Reading a minibinder against a DUF4920 domain, one mutant at a time

The surface this binder covers is a mix of greasy and charged ground. Strands offer leucines, a tryptophan, an isoleucine and two lysines, while a neighbouring helix adds more isoleucine and alanine. The target is a DUF4920 domain-containing protein from Sphingobacteriaceae, and the binder is a 63-residue minibinder made of three helices. Poses and outcomes here are all computed: the effect of each change is inferred from how a structure prediction model scores the interface, not measured.

Target sequence: MKRNLLYIFFLSLTILSCTDRKKIRLHGFNNFKGVVLGDSVVNNNVRDLSAMLDLVQGGDREKVTIKGRVDNVAKDGANWLTIKLPNNDLMKVNFEDNNFSVPKDIKGKTVVLKGMAKADVLNIAQQKEIAQQIGLSKNAIDSIKSPKRIISFDAKGMVIL
Starting design: SNFTPEEQKIVDKLRTFFETEEDSDKGFIVFSVMLDVFQREGMDKLEAELIKLFKKFQARVPN

Backbone model:
């Protein structure tokens, strides 16, 4: 009996917060005319995309919100896309648990992504193994002299602008 | 971008190669390693290596 007024108040507050957040998003994100997929994304701690290039430790995930341009989208409704980083490397964005399907028609659009960033480090031996399996020339294999960072992102939410 | 239009065409061919890989994470790793190698060795050498790979793995290359 009992908690119905609090439930209605809490639901109303949630609805008002959603409405207020939508209004605030429109004012605070005046250029955000976006589709929200997955977890909500707030524009008050969006990190510059170059922050992905500063990840230095493989295996560790960093919670972050970033804004970037979609480079390409996986075909056939598979749930990943790529973002071009400032150094022209690509970052693969996976949508963990497939809570939503990524639209196929967003190549070139700007998105805001909330999730977990990760850098994996391939040592020289790992890179050479890959190069050998592909069948690259000896010169190409011998050119591998340093570790390589592979940056990926597990997205929990996305706004398509 | 750091790529000329001609270099972008080569990168797009490489992208197509990794997108046909069943394991997209593995394909992306392969793409990233190859791109890094040939940014050092020269993007014209990447095209030559892609031609060799296309001849070797024709079933893995779209048209």
């Amino acid at each position: 009996m009992k908690r119905n007024l609090l439930y209605i108040f809490f639901l109303s507050l949630t609805i008002l917060s959603c409405t207020d957040r939508k209004k605030i998003r429109l004012h605070g994100f005046n250029n955000f005319k976006g589709v929200v997929l997955g977890d909500s994304v707030v524009n008050n701690n969006v990190r510059d995309l170059s922050a992905m290039l500063d990840l230095v430790q493989g295996g560790d995930r960093e919670k972050v919100t970033i804004k970037g341009r979609v480079d390409n989208v996986a075909k056939d409704g598979a749930n990943w896309l790529t973002i071009k980083l400032p150094n022209n490397d690509l970052m693969k964005v996976n949508f963990e648990d497939n809570n939503f399907s990524v639209p196929k028609d967003i190549k070139g659009k700007t998105v805001v992504l909330k999730g977990m960033a990760k850098a994996d480090v391939l040592n020289i031996a790992q890179q050479k193994e890959i190069a050998q399996q592909i069948g690259l020339s000896k010169n190409a294999i011998d050119s591998i002299k340093s570790p390589k960072r592979i940056i990926s992102f597990d997205a929990k939410g996305m706004v398509i602008l | 971008s750091n790529f000329t239009p001609e270099e972008q065409k080569i990168v797009d061919k490489l992208r197509t190669f990794f997108e046909t890989e069943e394991d997209s994470d593995k394909g992306f790793i392969v793409f990233s390693v190859m791109l890094d190698v040939f940014q050092r060795e020269g993007m014209d050498k990447l095209e030559a290596e892609l031609i060799k790979l296309f001849k070797k793995f024709q079933a893995r290359v779209p048209n």

In the starting design, helix 2 does most of the work. Its F28 lies over target residues T82, L90, M91, K92 and I150. V30, V33, M34, V37 and F38 continue along the target's I130, I134, L136 and A140. Charged pairs sit around this greasy strip: binder D25 with target K92, binder D36 with target K148, and, from helix 1, binder R15 with target D71. This design is the baseline until a mutant ranks higher.

What happens with D25P+E41D+E49L, two changes in helix 2 and one in helix 3? The mutant ranks far lower, and the baseline stays. D25 had a salt bridge with target K92, E41 touched S143, and E49 lay against L136. The model no longer places the mutant reliably, so no new contacts can be read. Proline removes the charge at 25 and fits poorly inside a helix, which may be the main harm, though the three changes are not separated.

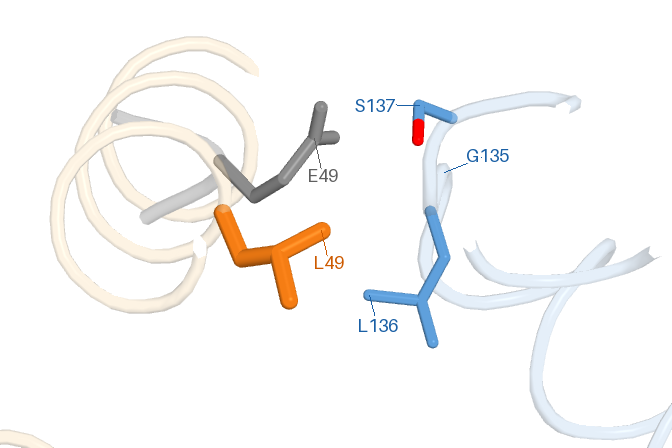
Close-up of E49L near target residues G135, L136 and S137, with the old side chain gray, the new one orange and the target's residues blue. Only one of the repeated predictions is pictured each time, with dashes for its possible hydrogen bonds; a bond that most other predictions lack is treated as absent in the text.

Does E19Y+S32E+R40F do better, with one change in helix 1 and two in helix 2? It is expected to reduce affinity strongly, so the baseline is kept. E19 hydrogen-bonded to target N72, S32 only grazed K148 and I150, and the side chain of R40 hydrogen-bonded to the backbone of S143. The mutant's pose is too uncertain to show what replaces these. Two polar links are at stake, but the contacts cannot say which change matters most.

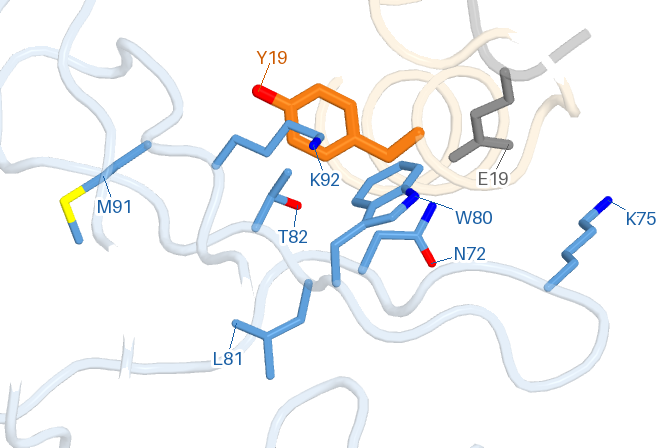
Close-up of E19Y, laid onto the earlier design's pose, with target residues N72, K75, W80, L81, T82, M91 and K92.

What if charges are altered at three places, as in R15E+D25L+D36N? Predicted affinity falls by a large margin, and the baseline is unchanged. Each residue had an opposite charge facing it on the target: D71 for R15, K92 for D25 and K148 for D36. The changes reverse the first charge and remove the other two, and confidence in the pose goes with them. Losing all three attractions at once is a likely reason.

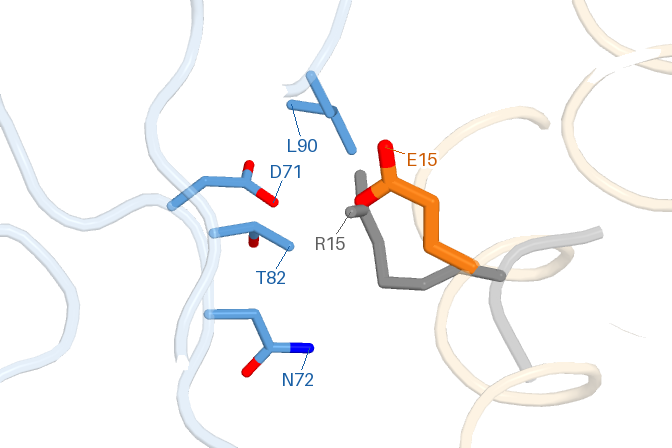
Close-up of R15E, laid onto the earlier design's pose, with target residues D71, N72, T82 and L90.

Can the edge of the interface take N2E+F3L+R40K, two changes in the leading loop and one in helix 2? This mutant ranks lower, though not drastically, and is not carried forward. F3 rested on target N88 and N2 brushed it; E2 and L3 hold no lasting contact. K40 keeps the hydrogen bond from its side chain to the backbone of S143. The visible loss is therefore at the loop, where leucine is smaller than phenylalanine and may not reach N88.

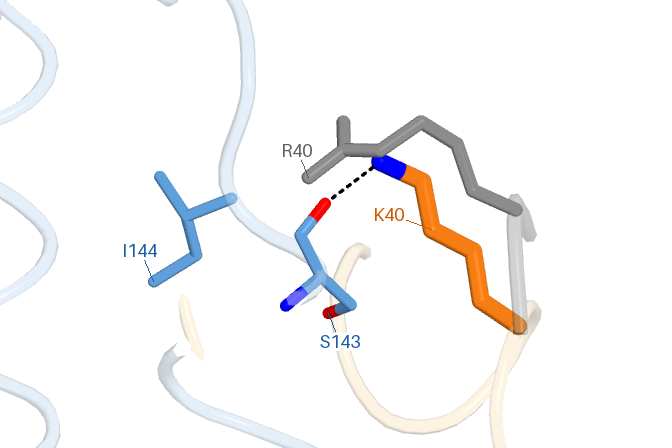
Close-up of R40K beside target residues S143 and I144.

Would more polar groups suit the strands, as in E19H+S24Y+F28Q? The change is expected to hurt, and the baseline holds. F28 had covered T82, L90, M91, K92 and I150; Q28 keeps only a side-chain hydrogen bond to the backbone of L90. Y24 gives up W80 but gains T82 and hydrogen bonds to the backbone of L90 and K92, while H19 trades N72 for L90. The whole pose differs, so blame is hard to assign, but the new hydrogen bonds probably do not repay the lost greasy contact at 28.

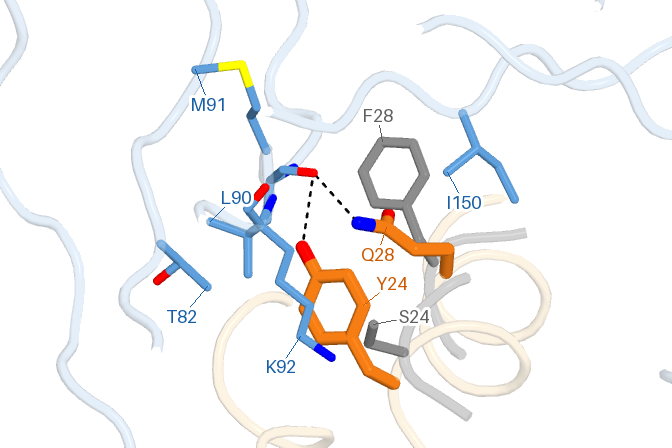
Close-up of F28Q and S24Y, with the old binder laid onto the new pose, near target residues T82, L90, M91, K92 and I150.

What about N2D+F3R+R40N, again in the loop and helix 2? Predicted affinity falls, and the baseline remains. D2 and R3 lose their hold on N88, and N40 no longer reaches S143. L53 in helix 3, itself unchanged, also loses its contact with target I134. Asparagine is shorter than arginine, which may explain the gap at 40, but the three changes share the result.

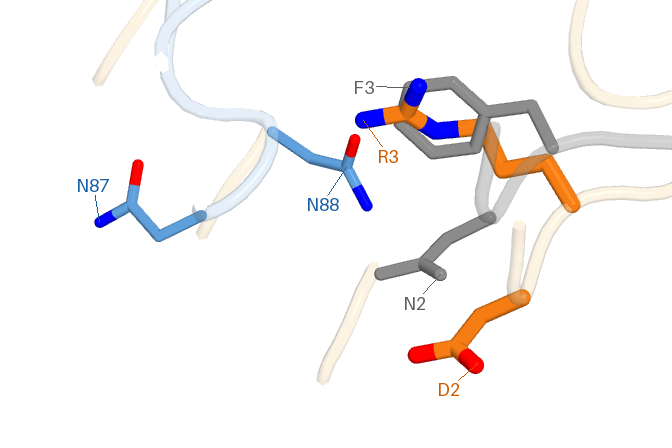
Close-up of N2D and F3R near target residues N87 and N88.

How does helix 2 cope with F31S+S32N+R40G? Badly: the mutant ranks far lower and is set aside. F31 had lain against target L90, S32 was at most a light touch on K148 and I150, and R40 hydrogen-bonded to the backbone of S143. No trustworthy pose survives. Serine is small and polar where phenylalanine was large and greasy, and glycine has no side chain at all, so both ends of the helix may lose grip.

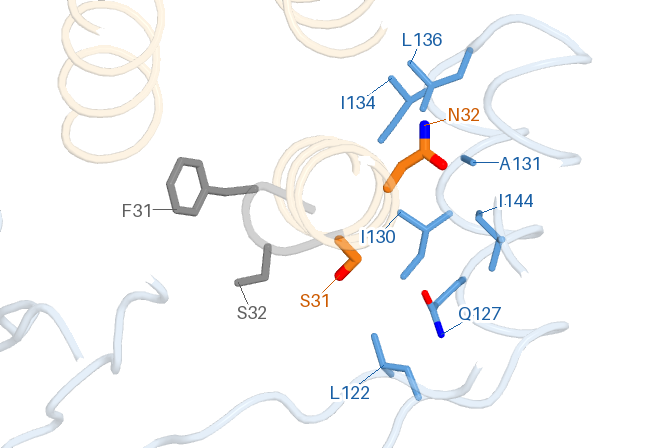
Close-up of S32N and F31S, laid onto the earlier design's pose, with target residues L122, Q127, I130, A131, I134, L136 and I144.

Could R15K+F28R+V33N work, when the first change at least keeps its charge? It is expected to reduce affinity sharply, and the baseline stands. R15 paired with D71, F28 covered the strand residues around L90 and K92, and V33 lay on Q127 and I130. The predicted placement becomes unreliable. A plausible cause is polarity: arginine at 28 brings positive charge near target K92, and asparagine at 33 puts a polar group against I130.

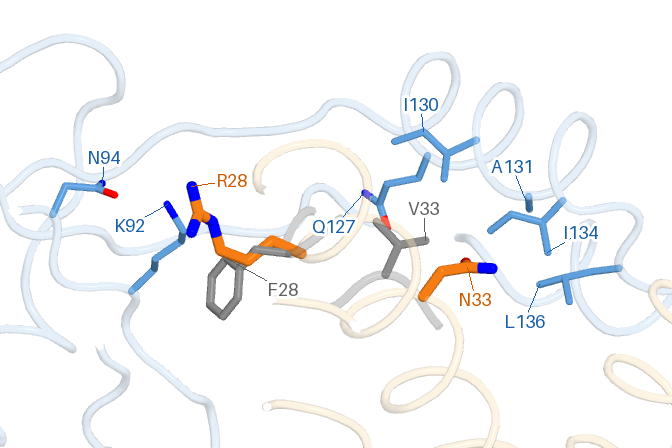
Close-up of F28R and V33N, laid onto the earlier design's pose, with target residues K92, N94, Q127, I130, A131, I134 and L136.

Does F28R fare differently in other company, as F28R+I29T+D36E? No, it again ranks far lower, and nothing is carried forward. I29 made only light contact with L122 and I130, while D36 held a salt bridge with K148. Glutamate preserves the negative charge at 36, yet the model still cannot settle on a pose. Swapping a greasy residue for a charged one at 28 may be the larger problem, but this mutant does not prove it.

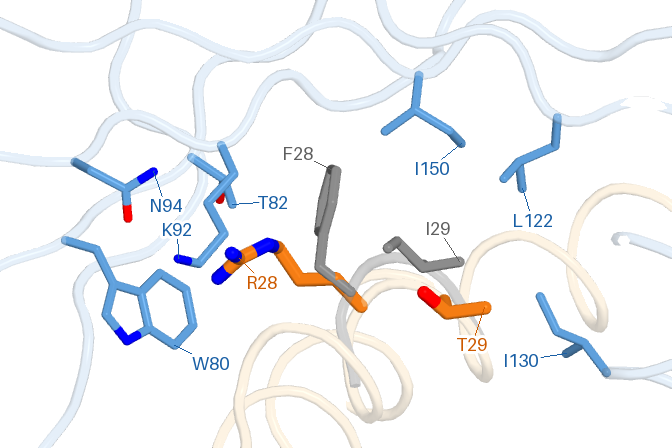
Close-up of F28R and I29T, laid onto the earlier design's pose, with target residues W80, T82, K92, N94, L122, I130 and I150.

What if the changes fall where the binder does not touch the target, as in F17Q+Q58M+P62G? Here predicted affinity rises, and this mutant becomes the new baseline. None of the three positions has a lasting target contact before or after. The differences appear elsewhere: F57 in helix 3 now rests on target Q133 and I134, while F31 loses its firm contact with L90. The contacts do not show which change helps, or how.

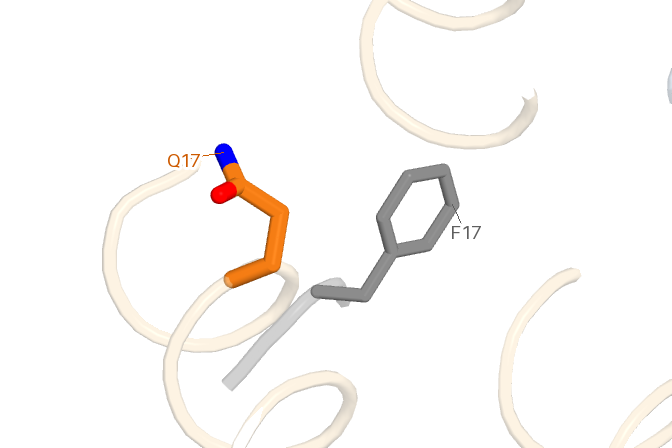
Close-up of F17Q, with no target residue close enough to be drawn.

Can the new baseline be tuned with V37I+L53Y+F57I, one change in helix 2 and two in helix 3? The mutant ranks lower, so the baseline stays. I37 keeps I144 but loses A140, and Y53 exchanges its contact with I134 for a faint one with L136. I57 retains both Q133 and I134. R15 and F31 even regain contacts with N72 and L90, so the count of gains and losses does not settle the matter; the weaker hold at 53 is one possible reason.

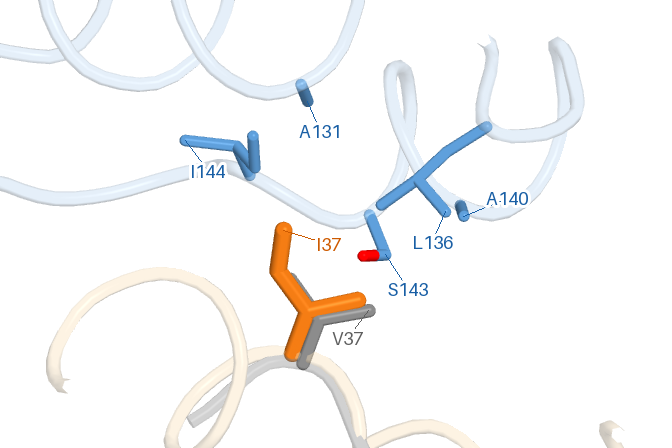
Close-up of V37I near target residues A131, L136, A140, S143 and I144.

Is R15P+D36E+Q39I any better? It is expected to hurt badly, and the baseline is retained. R15 had a salt bridge with D71 and D36 one with K148, while Q39 touched nothing on the target. The mutant has no dependable pose. Proline takes away the positive charge at 15 and tends to disturb a helix, which is a reasonable suspicion, though D36E is present too.

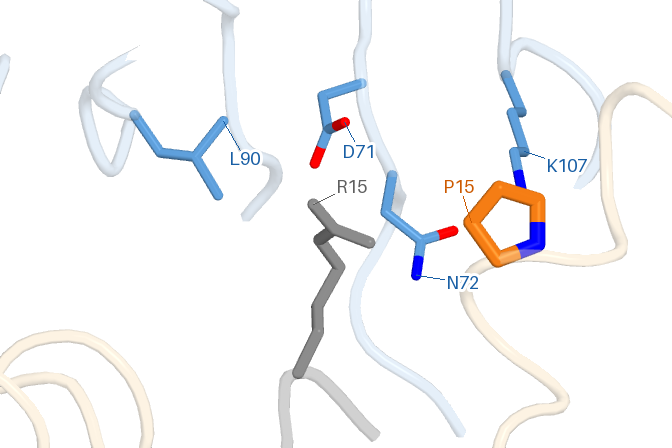
Close-up of R15P, laid onto the earlier design's pose, with target residues D71, N72, L90 and K107.

What does E19F+F28E+E41V do, trading acid for grease at two sites and grease for acid at a third? It ranks far lower, leaving the baseline in place. In this baseline E19 hydrogen-bonds to N72 and also rests on W80, F28 covers L90, M91, K92 and I150, and E41 meets S143. The model loses its confident placement. Glutamate at 28 could attract K92, but it probably sits poorly among leucine, methionine and isoleucine.

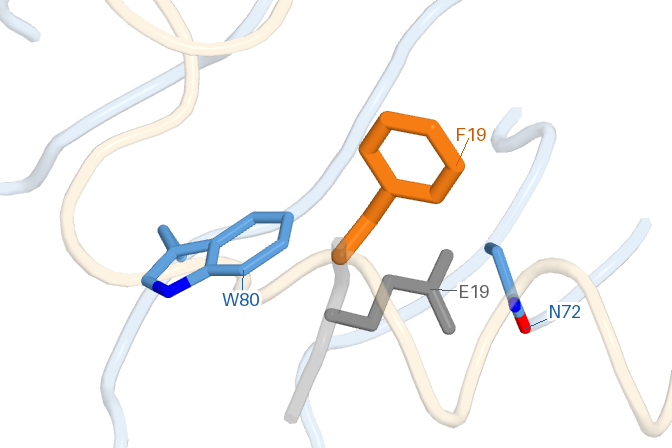
Close-up of E19F, laid onto the earlier design's pose, with target residues N72 and W80.

Might I29F+F31L+L53H succeed, since two of its changes stay greasy? Predicted affinity falls steeply, and the baseline is kept. I29 lightly touched D120, L122, I130 and I150; F31 grazed L90; L53 lay against I134. No reliable pose remains to show their replacements. Histidine is more polar than leucine and may suit I134 less well, but the contacts alone cannot rule out trouble from the other two.

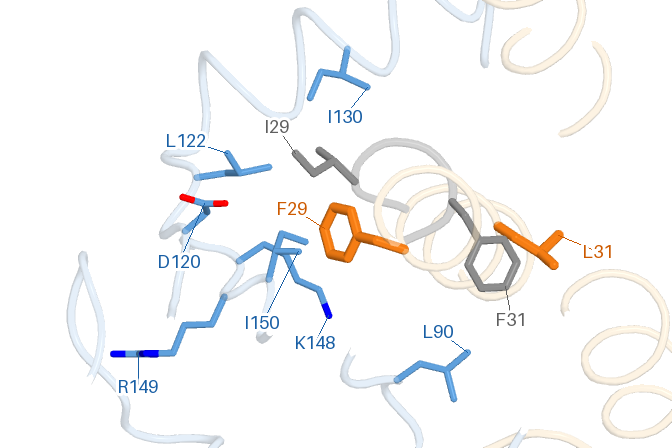
Close-up of I29F and F31L, laid onto the earlier design's pose, with target residues L90, D120, L122, I130, K148, R149 and I150.

And V30N+F57Y+R60Q, with one change in helix 2 and two in helix 3? This is expected to reduce affinity greatly, so the baseline does not move. V30 lay on I130 and I134, F57 on Q133 and I134, and the side chain of R60 hydrogen-bonded to the backbone of Q133. The pose is lost to uncertainty. Asparagine puts a polar group against two isoleucines, a likely contributor.

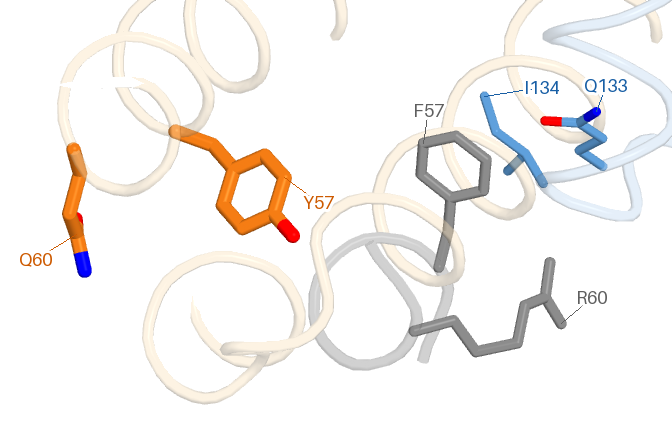
Close-up of F57Y and R60Q, laid onto the earlier design's pose, with target residues Q133 and I134.

What becomes of F28R when it is joined by L50F+L53M? The mutant ranks lower, and the baseline continues. This time the pose can be read, though it shifts. R28 still lies along L90 and K92 but gives up M91 and I150. M53 only lightly touches I134, G135 and L136, and F50 loses L136. New polar links form, Q8 with N88 and D12 with K84, yet F18 and E19 leave W80, and E19 also drops N72. The greasy contact lost at 28 is a likely part of the cost.

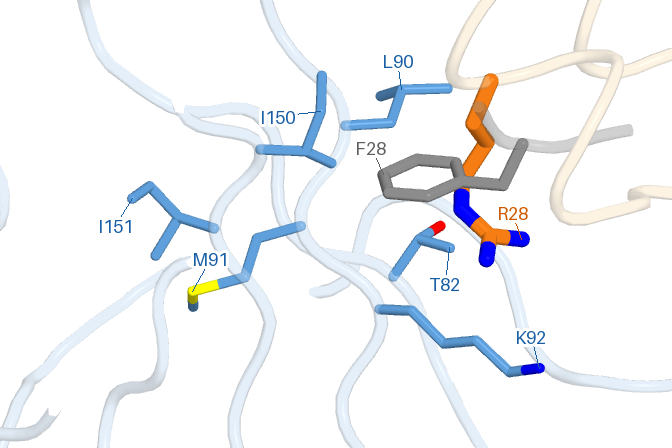
Close-up of F28R near target residues T82, L90, M91, K92, I150 and I151.

Would F31H+D36N+Q39T be tolerated? It ranks far lower, and the baseline survives. F31 touched L90 only lightly and Q39 had no target contact, whereas D36 formed a salt bridge with K148. The mutant cannot be placed with confidence. Asparagine carries no charge to pair with that lysine, which is the most visible loss.

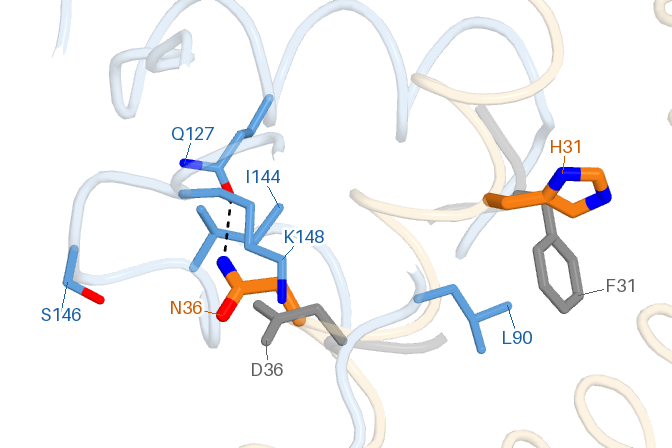
Close-up of D36N and F31H near target residues L90, Q127, I144, S146 and K148.

Finally, what of T16S+M34I+R40F, one change in helix 1 and two in helix 2? Predicted affinity rises by a large margin, and this mutant becomes the baseline. M34 had touched only I134; I34 reaches I130, A131, I134 and L136. F40 gives up the hydrogen bonds of R40 but stays against S143, and S16 loses a slight touch on K75. The pose shifts: I10, K13 and L14 of helix 1 now meet L136 or I134, while R15 loses its salt bridge with D71, F18 leaves W80, and E19 leaves N72. Wider greasy contact is a probable reason, but the three changes are not separated.

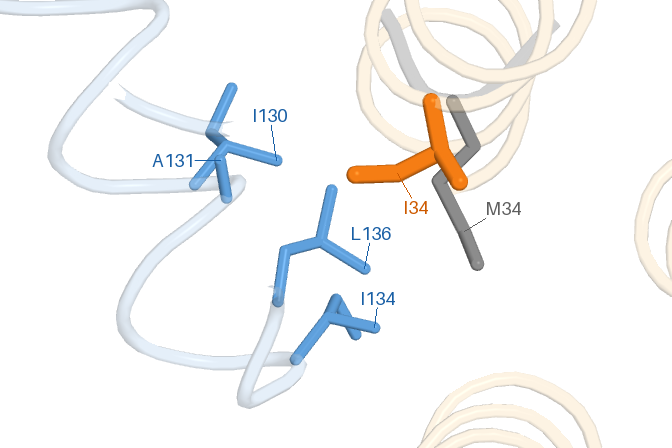
Close-up of M34I near target residues I130, A131, I134 and L136.

That last mutant is the best design overall, ranking far higher than the start. It carries F17Q, Q58M and P62G together with T16S, M34I and R40F.

Final design: SNFTPEEQKIVDKLRSQFETEEDSDKGFIVFSVILDVFQFEGMDKLEAELIKLFKKFMARVGN

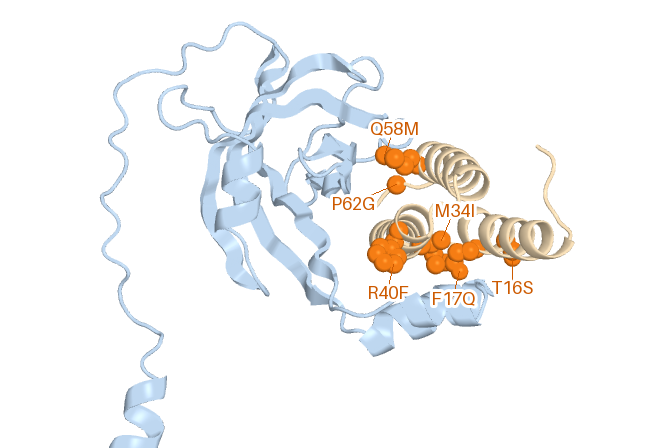
The whole final complex, with the target pale blue, the binder pale orange, and the side chains that differ from the start shown as orange spheres.

What, then, does this target seem to want? The predictions favor a greasy face on helix 2. Position 28 calls for a large aromatic side chain over L90, M91, K92 and I150: glutamine, arginine and glutamate there all appear in mutants that rank lower, though always beside other changes. Positions 30, 33, 34 and 37 suit medium-sized greasy side chains against I130, I134, L136, A140 and I144. Isoleucine at 34 sits in the best design, while asparagine at 30 or 33 appears only in mutants that rank far lower.

Around that face, the predictions favor acids at 25 and 36, facing K92 and K148. At 36 even glutamate comes with a far lower rank, so aspartate is the safer choice, with the reason left open. Position 40 is less strict: phenylalanine appears in both a far lower and the best mutant, so its effect seems to depend on its company. The salt bridge from R15 to D71 is absent from the final pose, so it does not look essential there.

Helix 3 and the tail also matter in the final pose. F54 and F57 rest on W80, M58 reaches N72, V73, A74, W80 and T82, and N63 hydrogen-bonds to N79. Two spots may deserve attention: D25 lies near the target's E96 and K55 near its K107, each a pair of like charges. Above all, the predictions advise against putting polar or charged groups in the greasy centre, and against proline within the helices.